Scientist: The target is the ribosomal RNA large subunit methyltransferase H from Thermodesulfovibrio yellowstonii. The surface our binder covers is largely greasy and aromatic: faces of two helices, the loop leading into one of them, and the tail of the chain, with a few charged and polar groups among them. The sequences come first.
Target: MYRFKIYYPGKTKAKFIKEGIDHYIKLLSPFAKVELIELKEGHGDKEKVTEEESKTILNSLKGDFILLHRDGKSLSSTEFADFIKDKSLTQFVIGGVYGVNEAVFKAASFRLSLSSLTFTHEISRLLLLEQLYRAITIIHGKSYHY
Starting binder, 76 residues: GLEAELARFQNPELAKEEVRKAVSSPKARARLKRLKREFAKNPGLFGQWIMELAAAAADVPGAEQLSKDFSEEDLQ

The two are predicted to dock like this:
Amino acid sequence: MYRFKIYYPGKTKAKFIKEGIDHYIKLLSPFAKVELIELKEGHGDKEKVTEEESKTILNSLKGDFILLHRDGKSLSSTEFADFIKDKSLTQFVIGGVYGVNEAVFKAASFRLSLSSLTFTHEISRLLLLEQLYRAITIIHGKSYHY
Amino acid sequence: GLEAELARFQNPELAKEEVRKAVSSPKARARLKRLKREFAKNPGLFGQWIMELAAAAADVPGAEQLSKDFSEEDLQ
């Protein structure tokens, strides 16, 4: 059984995103345990929020992690499936509303881009879970459920 | 219905045409935003649709303008 740990600042507030996250966690449950790790949000202006949240991220993770970042590498669904296939634990970081600082960016073992489009931080949480479900269907040779 | 709309975006050439229209036409952009609100009512379909749209956008000049349309503020 795979384990996915997903770290991000704050709670998911948008109802449709919460429902979508729950949907994909349910679909993943025969194959993977998903842990959502909601870290403390930063407060203040952009710089203060970014620095506080980045410090919390670095203090909270041990081991390798994949940073979701628009400047990261794009992978096909097959490439992403291959990337996670042989790992029992994969850790992901999604930045808050203002993203992460350079220390988090450089500390990531891999930087992943989901799209050239800029998504909000909460939408990125949903999209990561959709991509994990898609990858699991590829690994197990199953049809994607609509 | 929404499944038919998703199937359209799963066709790469149709998806690119929808993105091209949205970049150049306020009416087409508004239609895309309405479609986003409809897909948000079914989050499983929303995730699939938005990823197909994003894949199409990678090949369409000017598509980065649409990033403002992917805010959850419009989905309350």
Which residues meet?

Colleague: Structures and binding verdicts alike are computed here, from predicted complexes; nothing is measured. On the target, one helix offers Phe16, Glu19, Gly20 and Tyr24, and another offers Leu126, Leu127, Glu130 and Gln131. The loop from Leu114 to Thr120 and the tail tyrosines, Tyr144 and Tyr146, complete the site. The binder's helix 4 does most of the work: Pro43 lies against Glu19 and Gly20, Phe46 against Phe16 and Leu126, Ile50 against Phe119 and Leu127, and Ala57 against Leu117. From helix 5, Ser67 hydrogen-bonds to the backbone of Thr118, and Phe70 covers Leu117 and Phe119.

Scientist: Begin with helix 4, where A54S adds a hydroxyl and A57K a long, charged chain. Briefly: the pair, and binding?

Colleague: Impairs it, by a wide margin, in the predictions. Ala54 only grazes Ser115, Leu117 and Phe119, while Ala57 rests on Leu117. With both edits, the model can't place the binder reliably, so there are no new contacts to read. Lysine's charge probably suits greasy Leu117 poorly, but the edits aren't separated. The starting design stays the best so far.

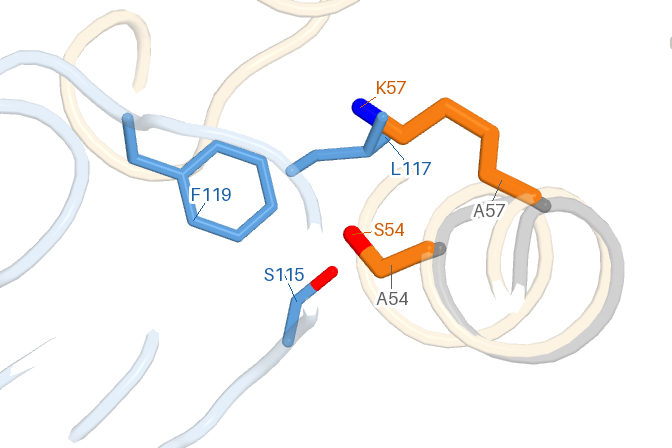
Close-up of A54S and A57K, laid onto the earlier design's pose, with the old side chains gray, the new ones orange and target residues Ser115, Leu117 and Phe119 blue. Each close-up shows one of several predicted models, with close polar atoms joined by dashes; the discussion ignores those that don't recur across predictions.

Scientist: How does A54Q with E64P compare with the best design so far? The second edit puts a proline in helix 5.

Colleague: It probably underperforms, and badly. Ala54 and Glu64 both have only light contact with the target, Glu64 with Leu117, and again no trustworthy pose emerges. Proline tends to disrupt a helix, which may matter more than any lost contact, though the longer glutamine could also be at fault. The best design is unchanged.

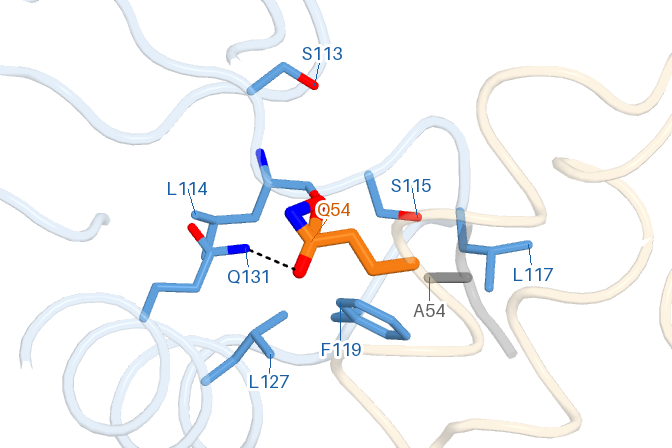
Close-up of A54Q, with target residues including Leu114, Ser115, Leu117, Phe119 and Leu127.

Scientist: If I introduce G47A and A54G, both in helix 4, does binding go down?

Colleague: No, it is predicted to go up, by a large step. Gly47 had little contact with the target; Ala47 sits against Leu126 and Glu130. The backbone at Gly54 now hydrogen-bonds to Ser116, as does the backbone at Ala58, and Leu53 reaches Leu117. Small residues may let this helix lie close to the target. The pair shares the credit, and both edits are carried forward.

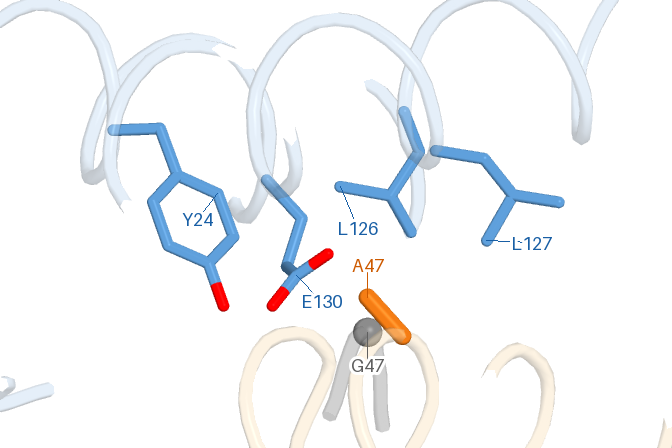
Close-up of G47A, with target residues Tyr24, Leu126, Leu127 and Glu130.

Scientist: Does P43I together with L53K impair binding? One swaps a greasy residue for another, the other brings in a charge.

Colleague: Yes, the predicted loss is large. Pro43 touches Phe16 and Gly20, and Leu53 touches Leu117. The variant has no dependable pose, so its contacts can't be compared. A lysine facing Leu117 is a plausible culprit, but isoleucine at 43 isn't cleared. Neither edit is kept.

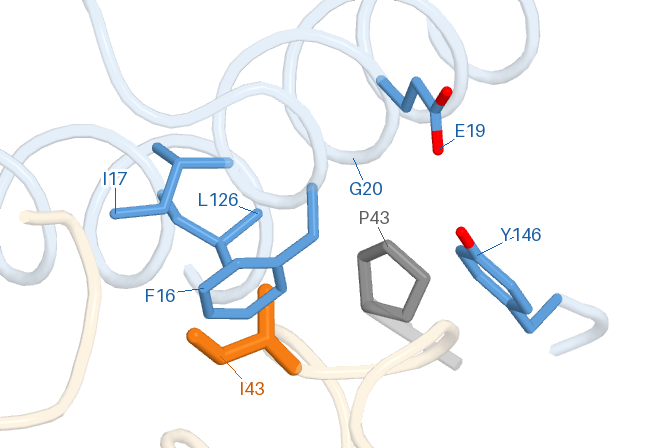
Close-up of P43I, laid onto the earlier design's pose, with target residues including Phe16, Glu19, Gly20 and Leu126.

Scientist: What verdict would you give I50V with E72Y? The first trims a side chain in helix 4; the second replaces a charge with an aromatic ring in the loop near the binder's end.

Colleague: Neutral; predicted binding is about flat. Val50 keeps both of isoleucine's partners, Phe119 and Leu127. Residue 72 trades Thr120 for Ala14. The similar shape and greasiness of valine fit with so little change. The best design so far stands.

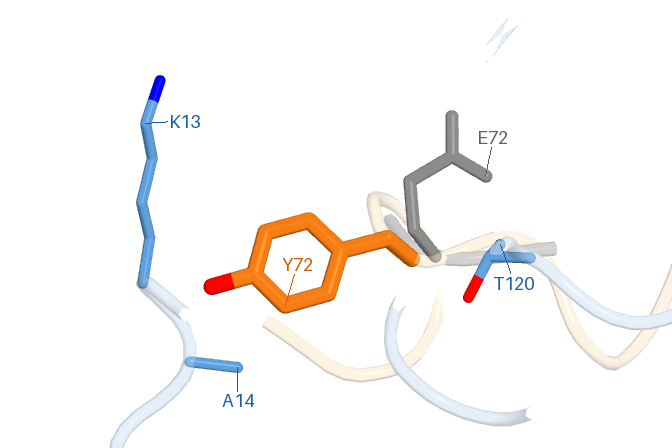
Close-up of E72Y, with target residues Lys13, Ala14 and Thr120.

Scientist: I'm tempted to drop F46M, a single edit in helix 4. Would that mean missing a better binder?

Colleague: No, drop it; the predictions have binding decline. Phe46 lies on the target's Phe16, and so does Met46, so the contact list alone doesn't explain the loss. Losing a ring that can pair with Phe16's own is a reasonable guess. Phe46 stays.

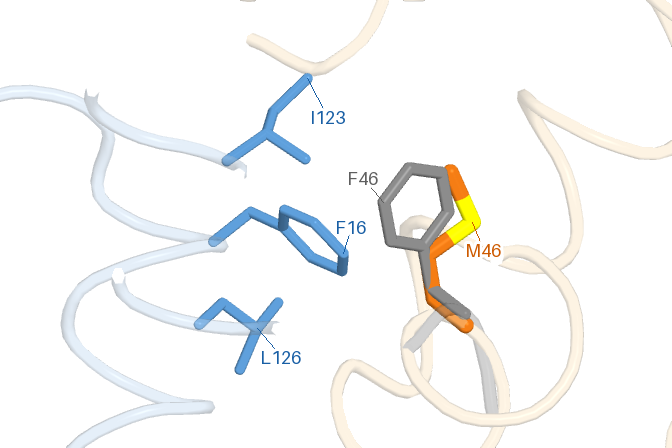
Close-up of F46M, with target residues Phe16, Ile123 and Leu126.

Scientist: Next, S67V in helix 5 with E72Q in the end loop. Briefly: and binding?

Colleague: Impairs it, severely, by prediction. Ser67's side chain hydrogen-bonds to the backbone of Thr118; valine can't, and leans on Leu117 instead. Gln72 finds no steady partner where Glu72 had Thr120. Leu53 and Ala57 also lose Leu117. The missing hydrogen bond is a likely contributor, but the pair was tried together. Both edits are set aside.

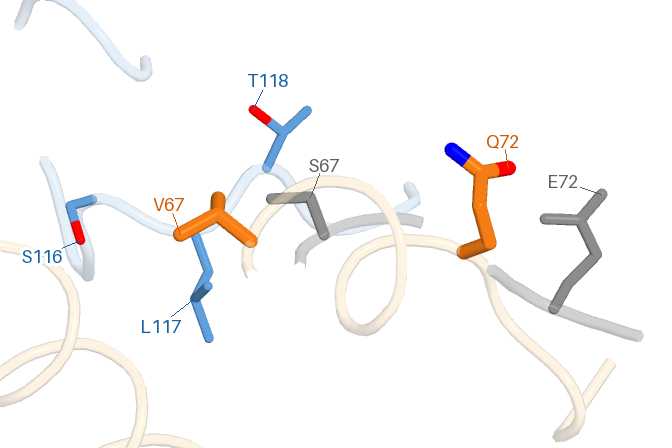
Close-up of E72Q and S67V, the old binder laid onto the new pose, with target residues Ser116, Leu117 and Thr118.

Scientist: How does A47H, alone, compare with the best design so far? It puts a larger, polar ring in helix 4.

Colleague: It probably underperforms by a wide margin. Ala47 fits against Leu126 and Glu130; with histidine, the model no longer settles on a credible pose. The likeliest reason is size, with too little room for a ring. Ala47 remains.

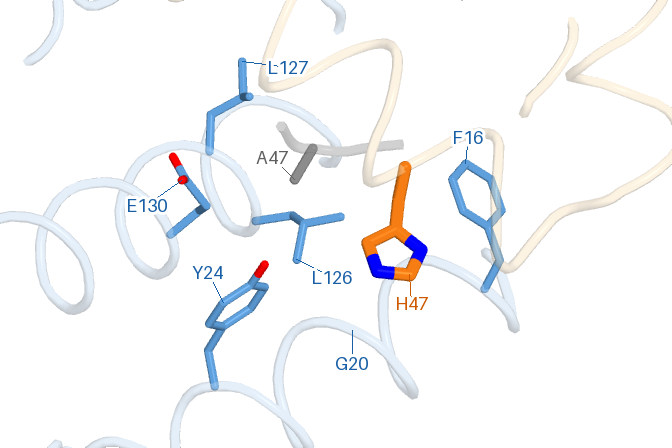
Close-up of A47H, with target residues including Phe16, Tyr24, Leu126, Leu127 and Glu130.

Scientist: If I introduce G44E and M51T in helix 4, does binding go down?

Colleague: Yes, it is expected to drop. Glu44 actually gains contacts, including a hydrogen bond to His23, and its backbone still bonds to Tyr24. But Met51 lay on Leu114, Leu127 and Gln131, and Thr51 offers hydrogen bonds to Glu130 and Gln131 instead. Giving up greasy contact there may cost more than the polar gains return, though the edits aren't separated. The best design is unaltered.

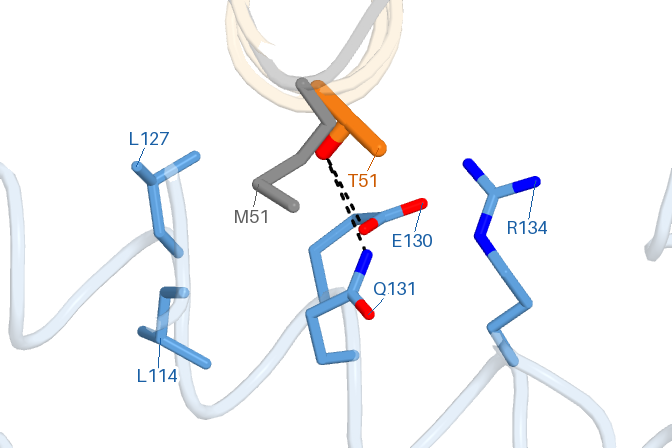
Close-up of M51T, with target residues including Leu114, Leu127, Glu130 and Gln131.

Scientist: Does Q48M with S67G impair binding? That is a greasier side chain in helix 4 and no side chain at all in helix 5.

Colleague: Yes, binding is predicted to be impaired. Met48 keeps Gln48's partners, Glu130 and Tyr144, and adds Tyr146. Gly67 loses the hydrogen bond to Thr118's backbone and most of its contact there. That loss is the likelier cause, yet methionine can't be ruled out. Gln48 and Ser67 stay.

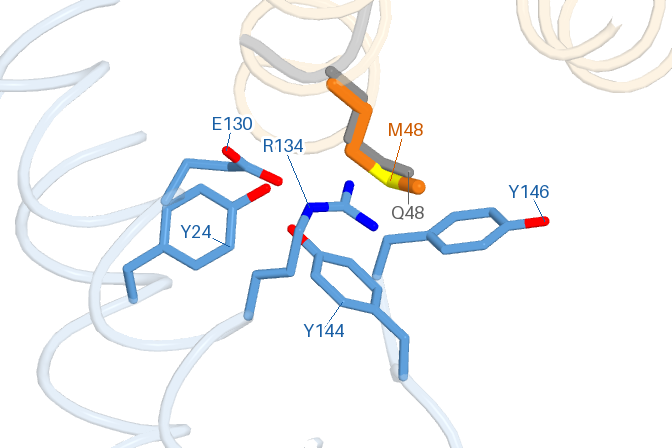
Close-up of Q48M, with target residues including Tyr24, Glu130, Tyr144 and Tyr146.

Scientist: What verdict would you give A47Y with S67L? Both are much bulkier than what they replace.

Colleague: Unfavourable; predicted binding falls steeply. Ala47 would give up its snug place by Leu126 and Glu130, and Ser67 its hydrogen bond to Thr118. No firm pose shows what replaces them. Bulk at 47 is a fair suspect, since histidine alone fared just as badly there. Neither edit goes forward.

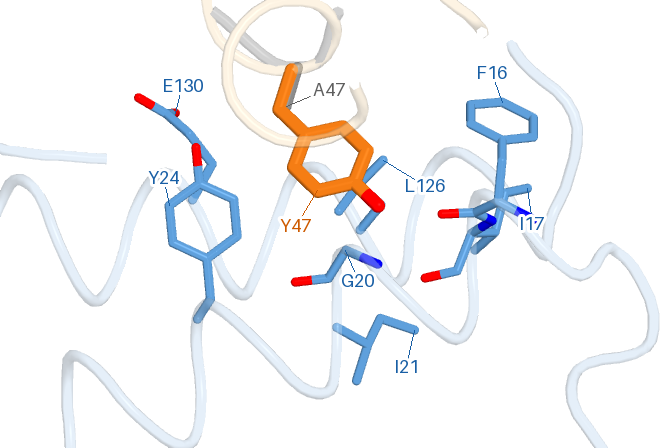
Close-up of A47Y, laid onto the earlier design's pose, with target residues including Phe16, Gly20, Tyr24, Leu126 and Glu130.

Scientist: I'm tempted to drop I50H, a lone edit in helix 4. Would that mean missing a better binder?

Colleague: No, drop it; binding is predicted to decline. Ile50 covers Phe119 and Leu127. His50 keeps Leu127 but swaps Phe119 for Leu117, and in helix 5 Ser67 loses Thr118 and Phe70 loses Phe119. A polar ring probably sits poorly in this greasy spot. Ile50 is retained.

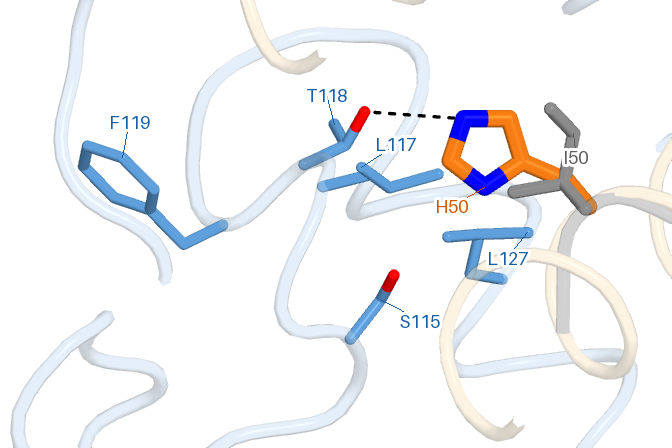
Close-up of I50H, with target residues Ser115, Leu117, Thr118, Phe119 and Leu127.

Scientist: Briefly: P43F in helix 4 with L75I in the end loop, and binding?

Colleague: Impairs it, by prediction. Phe43 touches more than proline did, reaching Glu19, His23 and Tyr24 besides Phe16 and Gly20, while Ile75 keeps Phe16 and Ile123. But Ala47 loses Leu126 and Gln48 loses Glu130. The larger ring may push the neighbouring contacts aside. The best design so far holds.

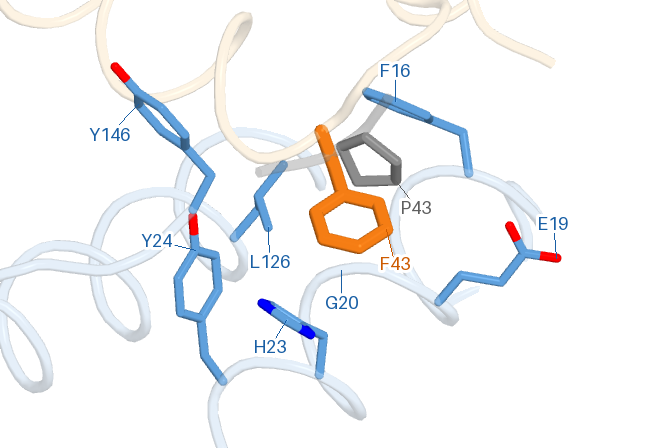
Close-up of P43F, with target residues including Phe16, Glu19, Gly20, His23 and Tyr24.

Scientist: How does A63F with F70Y, both in helix 5, compare with the best design so far?

Colleague: It probably underperforms, by a lot. Phe63 gains Leu117, and Glu52 forms a salt bridge with Arg134. Against that, Tyr70 loses Phe70's hold on Phe119, and Ser67 loses Thr118. Tyrosine's added hydroxyl may be unwelcome beside Phe119, but the bulk at 63 could equally have shifted the helix. Neither is adopted.

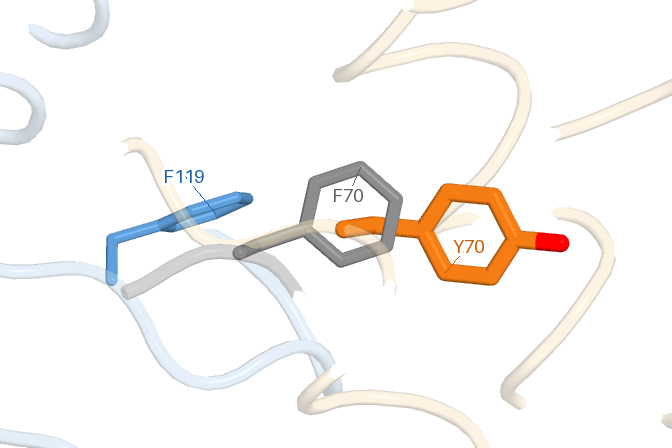
Close-up of F70Y, with target residue Phe119.

Scientist: If I introduce A40M in helix 3 and G44I in helix 4, does binding go down?

Colleague: No, it is predicted to go up. Met40 stays on Phe16, as alanine was. Gly44 had only backbone hydrogen bonds, to Tyr24 and Tyr146; Ile44 keeps the one to Tyr24 and lays its side chain on Gly20, His23, Tyr24 and Tyr146. Added greasy contact is the probable reason, though the edits share the credit. Both join the best design.

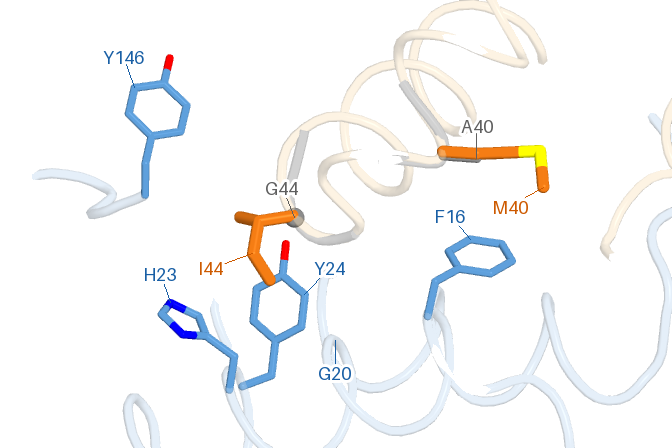
Close-up of G44I and A40M, with target residues Phe16, Gly20, His23, Tyr24 and Tyr146.

Scientist: Does I50A, by itself, impair binding?

Colleague: No, predicted binding improves. Ala50 keeps Phe119 but gives up Leu127, while Phe46 picks up Ile123. The contacts don't fully explain a gain from a smaller side chain; perhaps it lets the helix settle better. Ala50 is carried forward.

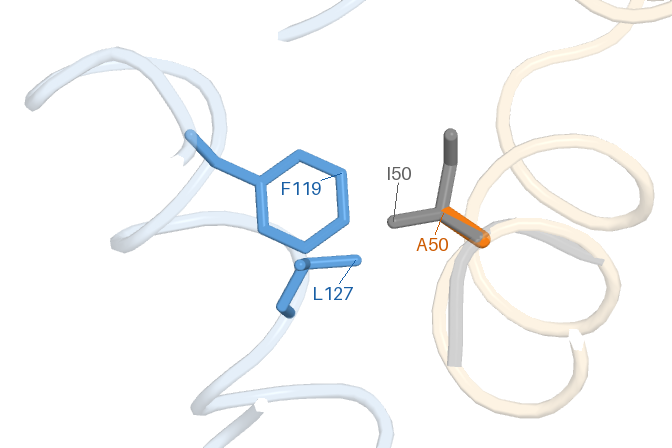
Close-up of I50A, with target residues Phe119 and Leu127.

Scientist: So which design comes out on top?

Colleague: This last one, predicted to be far better than the start. It carries A40M, G44I, G47A, I50A and A54G.
Final binder: GLEAELARFQNPELAKEEVRKAVSSPKARARLKRLKREFMKNPILFAQWAMELGAAAADVPGAEQLSKDFSEEDLQ

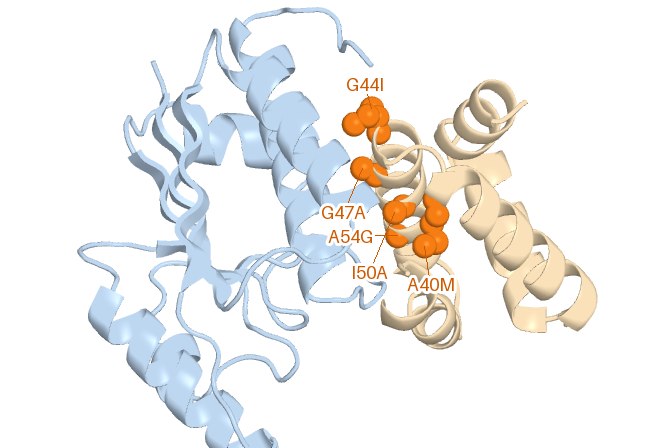
The whole final complex, with the target pale blue, the binder pale orange and the side chains that differ from the start shown as orange spheres.

Scientist: What does this target want from a binder?

Colleague: The predictions favor a close-lying helix 4 with greasy side chains and few bulky ones. Position 46 wants phenylalanine on Phe16. Position 47 wants alanine; histidine alone was costly. Position 50 should be small and nonpolar: alanine helps, valine looks tolerated, histidine hurts. Isoleucine at 44 and glycine at 54 look favorable, though each arrived with a partner.

Keep Pro43, Met51, Leu53 and Ala57 greasy as they are; every variant there did worse, always alongside another edit. The same doubt covers helix 5, where Ser67 should keep its hydrogen bond to Thr118's backbone and Phe70 its place on Phe119. Avoid charge facing Leu117, bulk at 47 and proline within helix 5. And don't simply count contacts: Phe43 made more of them, in a variant predicted to bind worse.